Student: The starting design is an 89-residue minibinder against bacterial ribose 5-phosphate isomerase B.

The target sequence is: MAMKVIIGADPLGFAIKEDVKKYLLSSGYEVEDITGDGPIDYYNVGYNVGKRISSGEFERGIIFCGTGMGVNIVANKFPGVYCGLCESVLTAKLCRIINNCNVLSMGGTLNGGFKAVEMAKAFMETGFSEGFSEASPEFLQKSFCCVQDIESEIFN

The binder sequence is: DDDDDDTLDEVLSPEYGNDERKERLRTYYRSNIERYYRYKAELQGKTPEELEEEKQANMDAVDALVDKYFDDEDSDALPILYEFMLDNF

Structure prediction before any mutation:
């Protein structure tokens, strides 16, 4: 069953976005690339991807800018978006396990394409709450519910 | 290049013989290094010539580890090569 994934990049993240796009397509994902015709400013990447994740149109997103921080900041302004800014394969995996992140962000000035693909693979293939030796699945699930409760209070 | 879209599992598929898997693995990692240096040159405003010595040193490191894995049957060479790629590219 093909999962849909939305991606986008600003100019500094565009090259590694192309590497990740090739991985996603070759792995059978249905890819919506909002920057297929070329990069756009990071705040528009974060806005457009954040909006479509928040609405439930897409379950997963991967977004790129120079450091990953700008797209991360903007995407996380949307309710229901849990964007993990990652700089390693391990953190890309753990942001799924621990935090149930539905968007991955990374930087094209900080990561090469090989590492970016391995980070995307870890993110796309890792489930929530299982496989972390430092905490039980039940603890992680309760913690995520607490994050959502805080979110609900803030947006209400 | 033709092999830059393959996954590592596809590159090393048991449907291929050892000589073919060796060359496929070499090409897979070398193509990643080539793309990295193309991007690095553009990002830093450098010519390909300015980065050629560094690129070739990394290509040689890949070649050596690929040779160790296939020719010397050194099973540790594959994870070392993977970590080398993660750390640098």
């Amino acid at each position: 069953m093909a999962m849909k994934v939305i991606i986008g990049a600003d100019p500094l993240g565009f090259a590694i976005k192309e590497d990740v796009k090739k991985y996603l397509l070759s792995s059978g994902y249905e890819v919506e690339d909002i920057t297929g015709d070329g990069p756009i400013d990071y705040y528009n990447v974060g806005y457009n991807v954040g909006k479509r994740i928040s609405s439930g149109e897409f379950e997963r997103g991967i977004i790129f800018c120079g450091t990953g921080m700008g797209v991360n900041i903007v995407a996380n302004k949307f309710p229901g978006v849990y964007c993990g800014l990652c700089e390693s394969v391990l953190t890309a995996k753990l942001c799924r396990i621990i935090n149930n992140c539905n968007v991955l962000s990374m930087g094209g000035t900080l990561n090469g394409g090989f590492k970016a693909v391995e980070m995307a693979k870890a993110f796309m293939e890792t489930g929530f709450s299982e496989g972390f030796s430092e905490a039980s699945p039940e603890f992680l699930q309760k913690s995520f519910c607490c994050v959502q409760d805080i979110e609900s209070e803030i947006f209400n | 290049d033709d092999d830059d879209d393959d996954t590592l599992d596809e590159v090393l598929s048991p449907e291929y013989g050892n000589d073919e898997r060796k060359e496929r693995l070499r090409t897979y990692y070398r193509s990643n290094i080539e793309r990295y240096y193309r991007y690095k040159a553009e990002l830093q405003g450098k010519t390909p010539e300015e980065l050629e010595e560094e690129k070739q040193a990394n290509m040689d490191a890949v070649d050596a580890l690929v040779d160790k894995y296939f020719d010397d049957e050194d099973s540790d060479a594959l994870p070392i090569l993977y970590e080398f790629m993660l750390d640098n590219f």

How does it sit?

Tutor: Two binder helices surround target Phe114, using Tyr28, Tyr29 and Asn32 from helix 2 and Tyr82, Met85 and Leu86 from helix 4. The binder's last residue, Phe89, makes backbone hydrogen bonds with target Gly113 and Phe114, while its Asp4 and Arg35 form salt bridges with target Lys22 and Asp19. All structures and binding changes here are computed, with no measurement to confirm them. Each design modifies the best one so far, the template.

Student: Does D4V+F89L make the binder bind better?

Tutor: No, predicted binding is far worse. Valine cannot form the salt bridge to target Lys22, and leucine replaces the terminal aromatic ring. No reliable pose emerges, so the cause is unresolved.

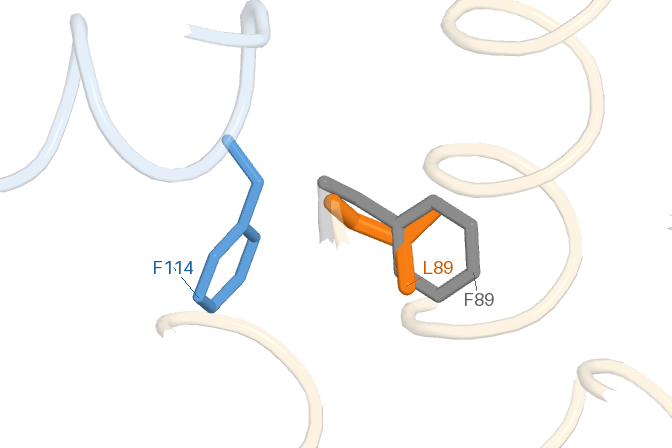
F89L near target Phe114, with the old side chain gray, the new one orange and target residues blue. Throughout, dashed lines are the polar contacts of just the one model drawn; some don't hold up in repeat predictions, and the text doesn't count them.

Student: What consequence does N32H+Y39R have?

Tutor: Modelled binding becomes stronger, making this the template. Binder His32 keeps the packing against target Phe114. Arg39 still meets target Ala15 but loses tyrosine's hydrogen bonds to the target backbone at Leu12 and Gly108. Binder Asp5 gains a salt bridge to target Lys22 as Arg35 loses its own. These exchanges do not clearly explain the gain.

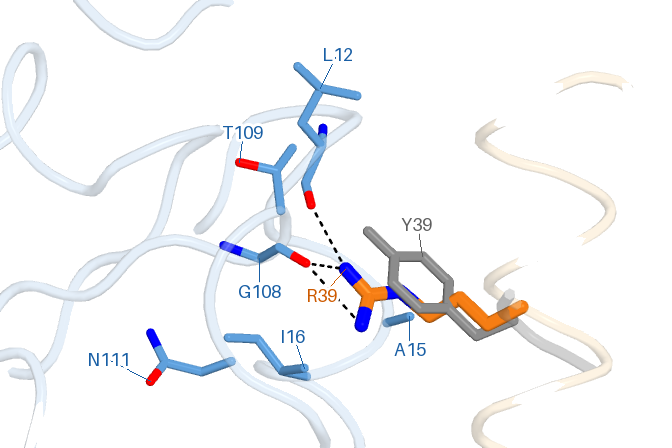
Y39R beside target Leu12, Ala15 and Gly108.

Student: Is binding enhanced by Y82L+F89A?

Tutor: No, it is predicted to be greatly diminished. Binder Leu82 still touches target Phe114 but loses the packing and hydrogen bond with target Glu118. Ala89 keeps most of the terminal backbone bonding, yet the pose shifts and binder Asp5 loses its salt bridge. Removing both rings may leave too little bulk to seat helix 4.

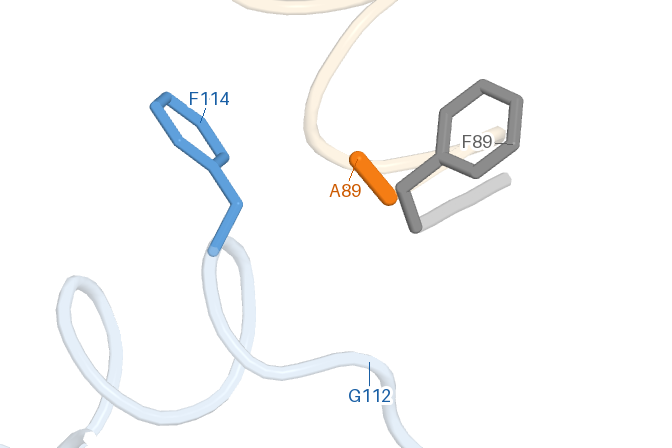
F89A beside target Gly112 and Phe114.

Student: Does Y28F+Y82F+F89R leave binding unchanged?

Tutor: No, computed binding drops sharply, and the binder's placement becomes uncertain. Both tyrosines flanking target Phe114 lose their hydroxyls, including the one bonded to target Glu118. A charged arginine at the terminus may also be hard to accommodate, but its effect is not isolated.

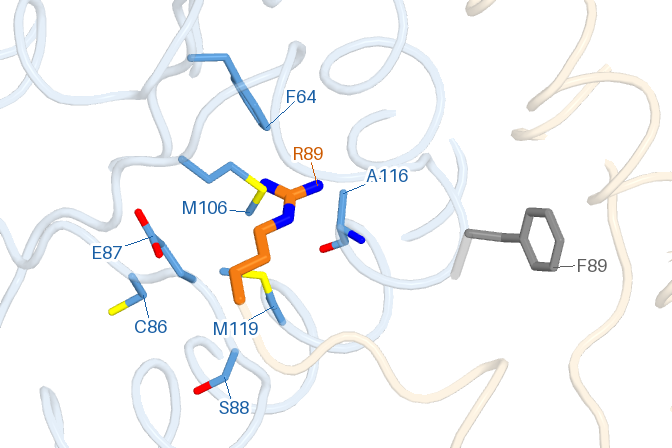
F89R overlaid on the template's pose, with target Phe64, Glu87 and Met106.

Student: Does R39Q+L43Y+L86F improve binding?

Tutor: No, it is expected to bind far worse. Binder position 39 loses its charge beside target Ala15, position 43 grows near target Leu12, and position 86 grows where leucine meets target Val89, Phe114 and Glu118. Crowding is plausible, though there is no dependable pose to show it.

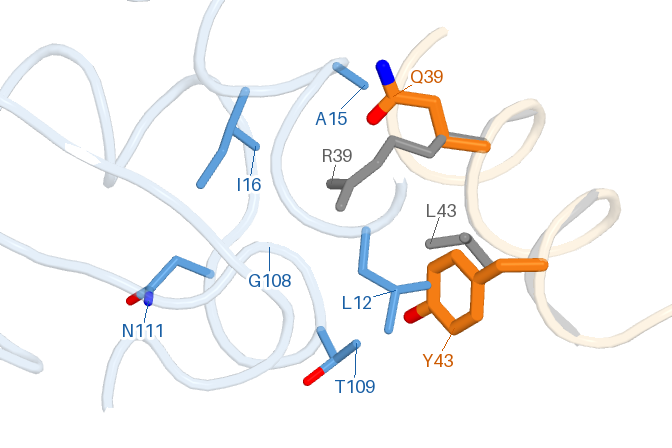
R39Q+L43Y overlaid on the template's pose, with target Leu12, Ala15 and Gly108.

Student: What does Y29M+R39H do to binding?

Tutor: Predicted binding strengthens, and this becomes the template. Binder Met29 and His39 preserve the packing against target Phe114 and Ala15, respectively. The new contacts lie elsewhere: binder Thr7 meets target Tyr23, Asp9 pairs with target Lys121, and His32 hydrogen-bonds to the backbone of target Phe114, although Asp5 loses its salt bridge. The smaller side chains may let the binder settle better.

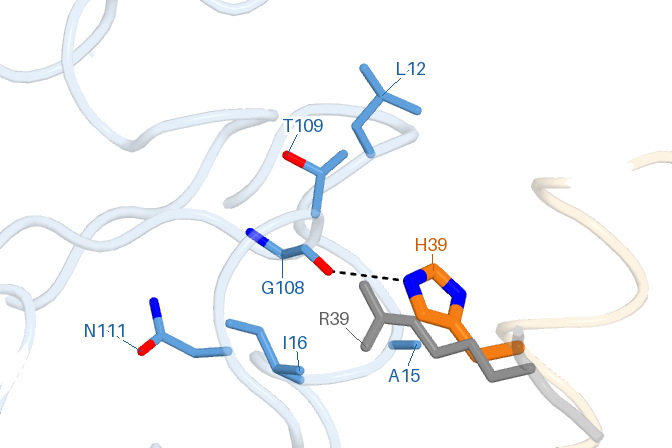
R39H beside target Leu12, Ala15 and Gly108.

Student: Does E10L+L86F enhance binding?

Tutor: No, modelled binding is much diminished. Binder Glu10 only grazes target Ser26, and leucine finds no steady partner. Phe86 keeps leucine's contacts and reaches target Val89, but binder Tyr82 loses its hold on target Phe114 and Glu118. The larger ring probably displaces its neighbour.

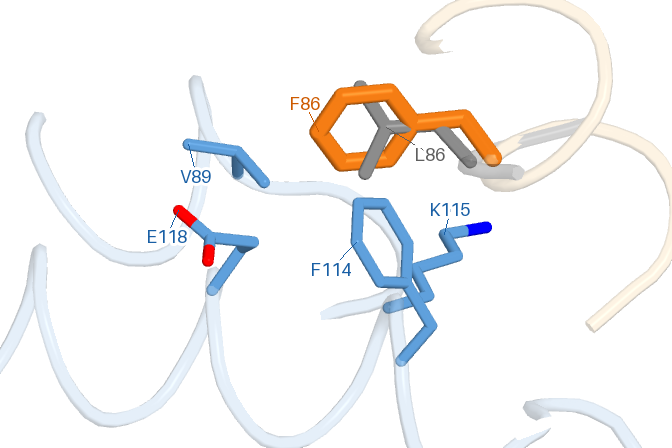
L86F among target Val89, Phe114, Lys115 and Glu118.

Student: Is binding unchanged with E10M+Y82F?

Tutor: Yes, it is predicted to be about the same, so the template stays. Binder Phe82 packs against target Phe114 and Glu118 without the hydrogen bond, while Met10 and Thr7 gain contact with target Ser26. The ring seems to matter more than the hydroxyl, unless those additions mask a loss.

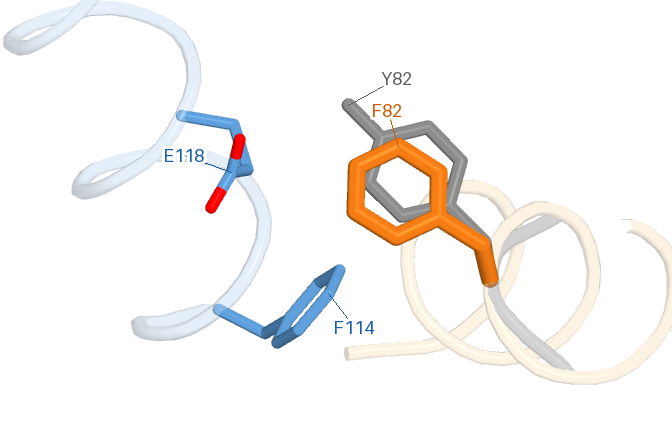
Y82F beside target Phe114 and Glu118.

Student: Does D9E+H32I bind any better?

Tutor: No, computed binding is far worse. Binder Glu9 keeps the charge but loses the salt bridge to target Lys121, suggesting that geometry matters. Ile32 touches target Phe114 but has no side-chain group to bond its backbone. Binder Thr7, Tyr28 and Met29 also lose their packing.

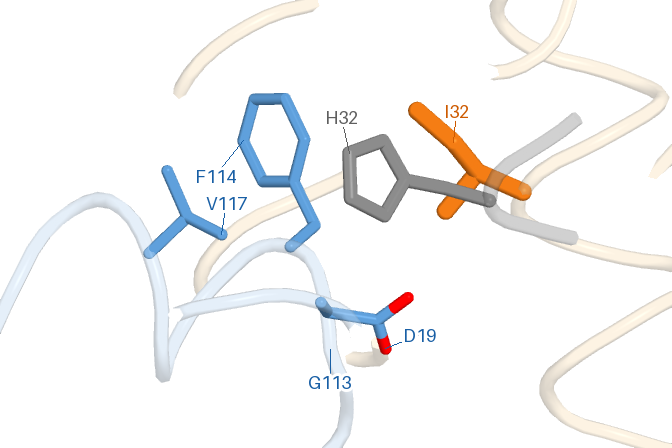
H32I among target Asp19, Gly113, Phe114 and Val117.

Student: What follows from E10N+Y82A+L86Y?

Tutor: Predicted binding becomes much weaker. Binder Asn10, like glutamate, merely brushes target Ser26. Ala82 gives up target Glu118 and scarcely reaches Phe114. Tyr86 adds a hydrogen bond to the backbone of target Val89 but also leaves Glu118, and that bond apparently cannot repay the lost packing.

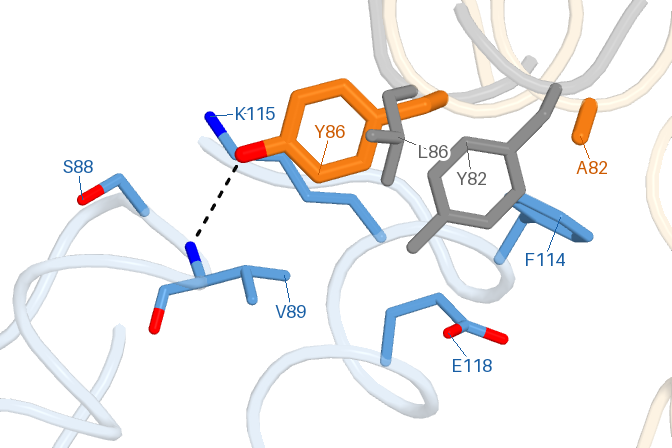
Y82A+L86Y among target Val89, Phe114, Lys115 and Glu118.

Student: Is binding enhanced by M29F+H32N+H39Y?

Tutor: No, it is greatly diminished in the prediction. Binder Phe29 and Asn32 still meet target Phe114, and Tyr39 regains its backbone bond to target Leu12. However, the hydrogen bond from binder position 32 disappears, along with the Thr7 and Asp9 contacts, which may explain the fall.

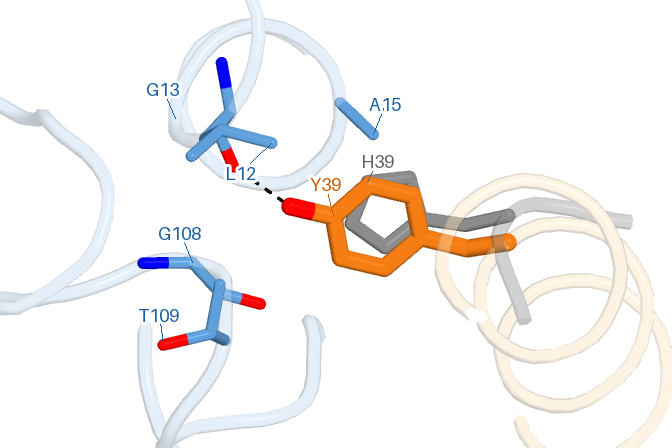
H39Y beside target Leu12, Ala15 and Gly108.

Student: Does H32F+S75E+F89V leave binding as it is?

Tutor: No, modelled binding goes up, giving a new template. Binder Phe32 trades histidine's hydrogen bond for broader packing across target Asp19, Gly113, Phe114 and Val117. Binder Val89 retains the terminal backbone bonds and adds packing against target Phe114. Position 75 has no steady contact either way. Fuller nonpolar coverage is the likely benefit, though no substitution is tested alone.

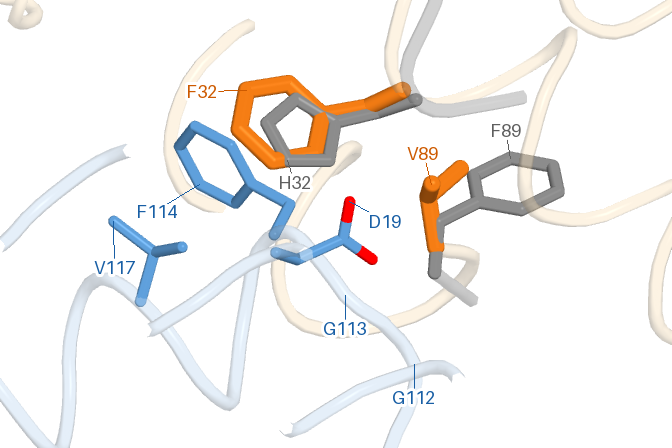
H32F+F89V among target Asp19, Gly113, Phe114 and Val117.

Student: Does T7S+F32H make it bind better?

Tutor: No, it is predicted to bind worse. Binder Ser7 still meets target Tyr23, and Asp6 gains contact with target Lys22. His32 recovers its hydrogen bond but loses target Gly113 and Val117, suggesting that broad packing is worth more here.

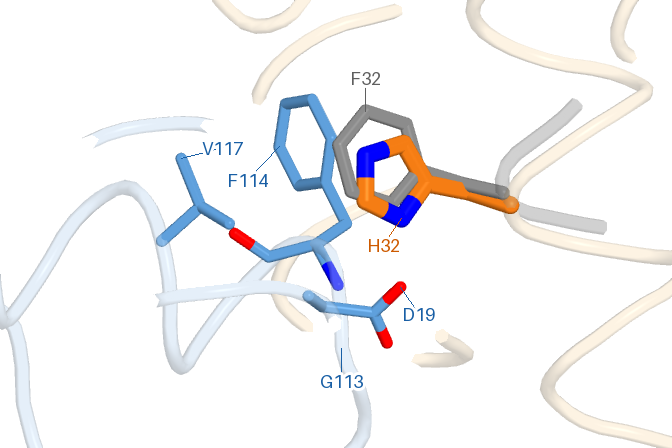
F32H among target Asp19, Gly113, Phe114 and Val117.

Student: What effect does E83Q+V89H have?

Tutor: Computed binding becomes far weaker, with no trustworthy pose. Binder Glu83 has no steady target contact to lose, so suspicion falls on the larger, more polar histidine replacing valine against target Phe114.

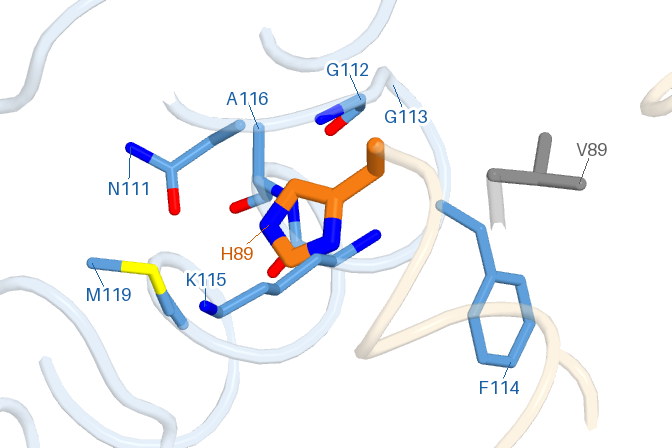
V89H overlaid on the template's pose, with target Gly112, Gly113, Phe114 and Lys115.

Student: Does T7S+V89H enhance binding?

Tutor: No, predicted binding is severely diminished, and the pose is again uncertain. Since serine at binder position 7 can preserve the contact with target Tyr23, the terminal histidine is the likelier cause.

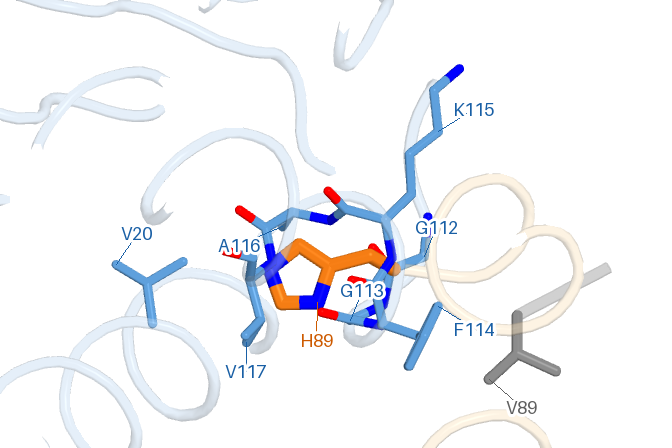
V89H overlaid on the template's pose, with target Val20, Phe114 and Val117.

Student: Does D6L+V89H leave binding unchanged?

Tutor: No, modelled binding falls steeply, without a convincing placement. Binder Asp6 only skims target Ser26 in the template. Three different pairings now point toward His89 disrupting the terminal grip on target Gly113 and Phe114.

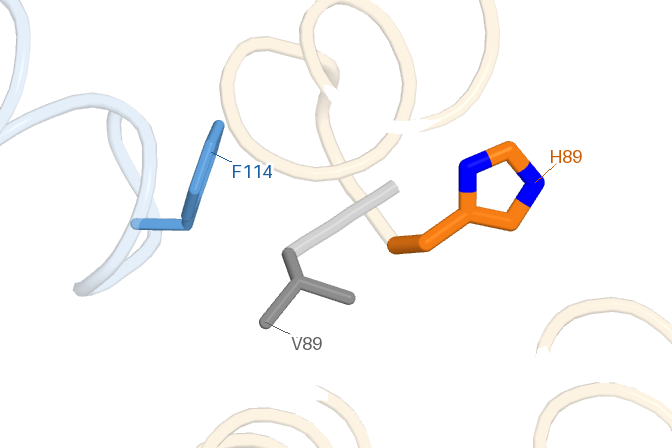
V89H overlaid on the template's pose, with target Phe114.

Student: Does D6L+F32H give better binding?

Tutor: No, predicted binding is far worse. Binder Leu6 remains marginal at target Ser26, while His32 bonds to target Phe114 but gives up packing against target Asp19, Gly113 and Val117. That again argues for phenylalanine, although the contacts do not fully explain the larger drop.

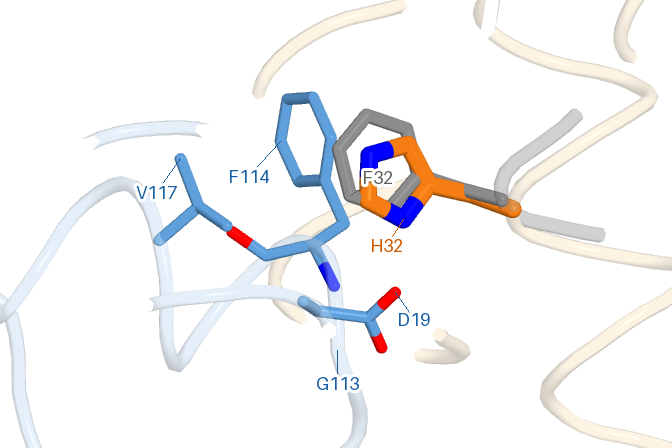
F32H beside target Asp19, Gly113, Phe114 and Val117.

Student: Which design comes out best overall?

Tutor: The template carrying Y29M+N32F+Y39H+S75E+F89V relative to the start. It is predicted to bind far better than the starting design, with a confidently modelled interface.

Its sequence is: DDDDDDTLDEVLSPEYGNDERKERLRTYMRSFIERYYRHKAELQGKTPEELEEEKQANMDAVDALVDKYFDDEDEDALPILYEFMLDNV

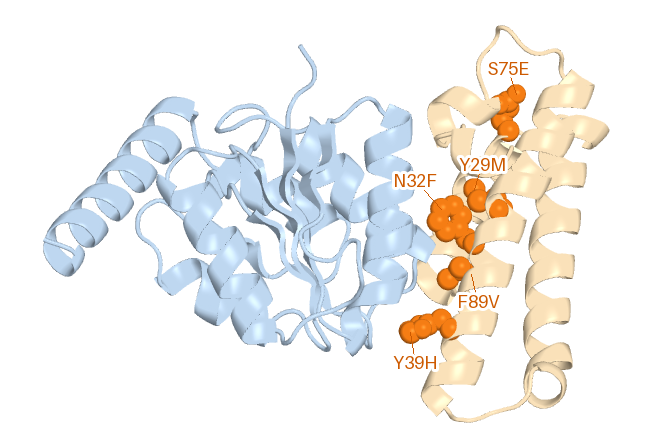
The final complex, with the target pale blue, the binder pale orange and side chains that differ from the start as orange spheres.

Student: So what does this target want from a binder?

Tutor: The predictions favor a largely nonpolar enclosure around target Phe114, built from binder Tyr28, Met29, Phe32, Tyr82, Met85, Leu86 and Val89. They point to a broad hydrophobic ring at 32, an aromatic ring at 82, leucine at 86, and a compact valine at 89 whose backbone bonds to target Gly113 and Phe114. Around that core, binder His39 meets target Ala15, Tyr36 meets target Gly112 and Thr7 meets target Tyr23, while Asp9 and Arg35 pair with target Lys121 and Asp19.

The predictions disfavor losing the ring at binder position 82, enlarging 86, or placing histidine or arginine at 89. Hydrophobicity alone seems insufficient, since designs with Ile32, Leu89 or Ala89 also fare poorly. Because every design combines substitutions, these preferences remain inferences, but they favor well-fitted packing around target Phe114 over an extra hydrogen bond gained at its expense.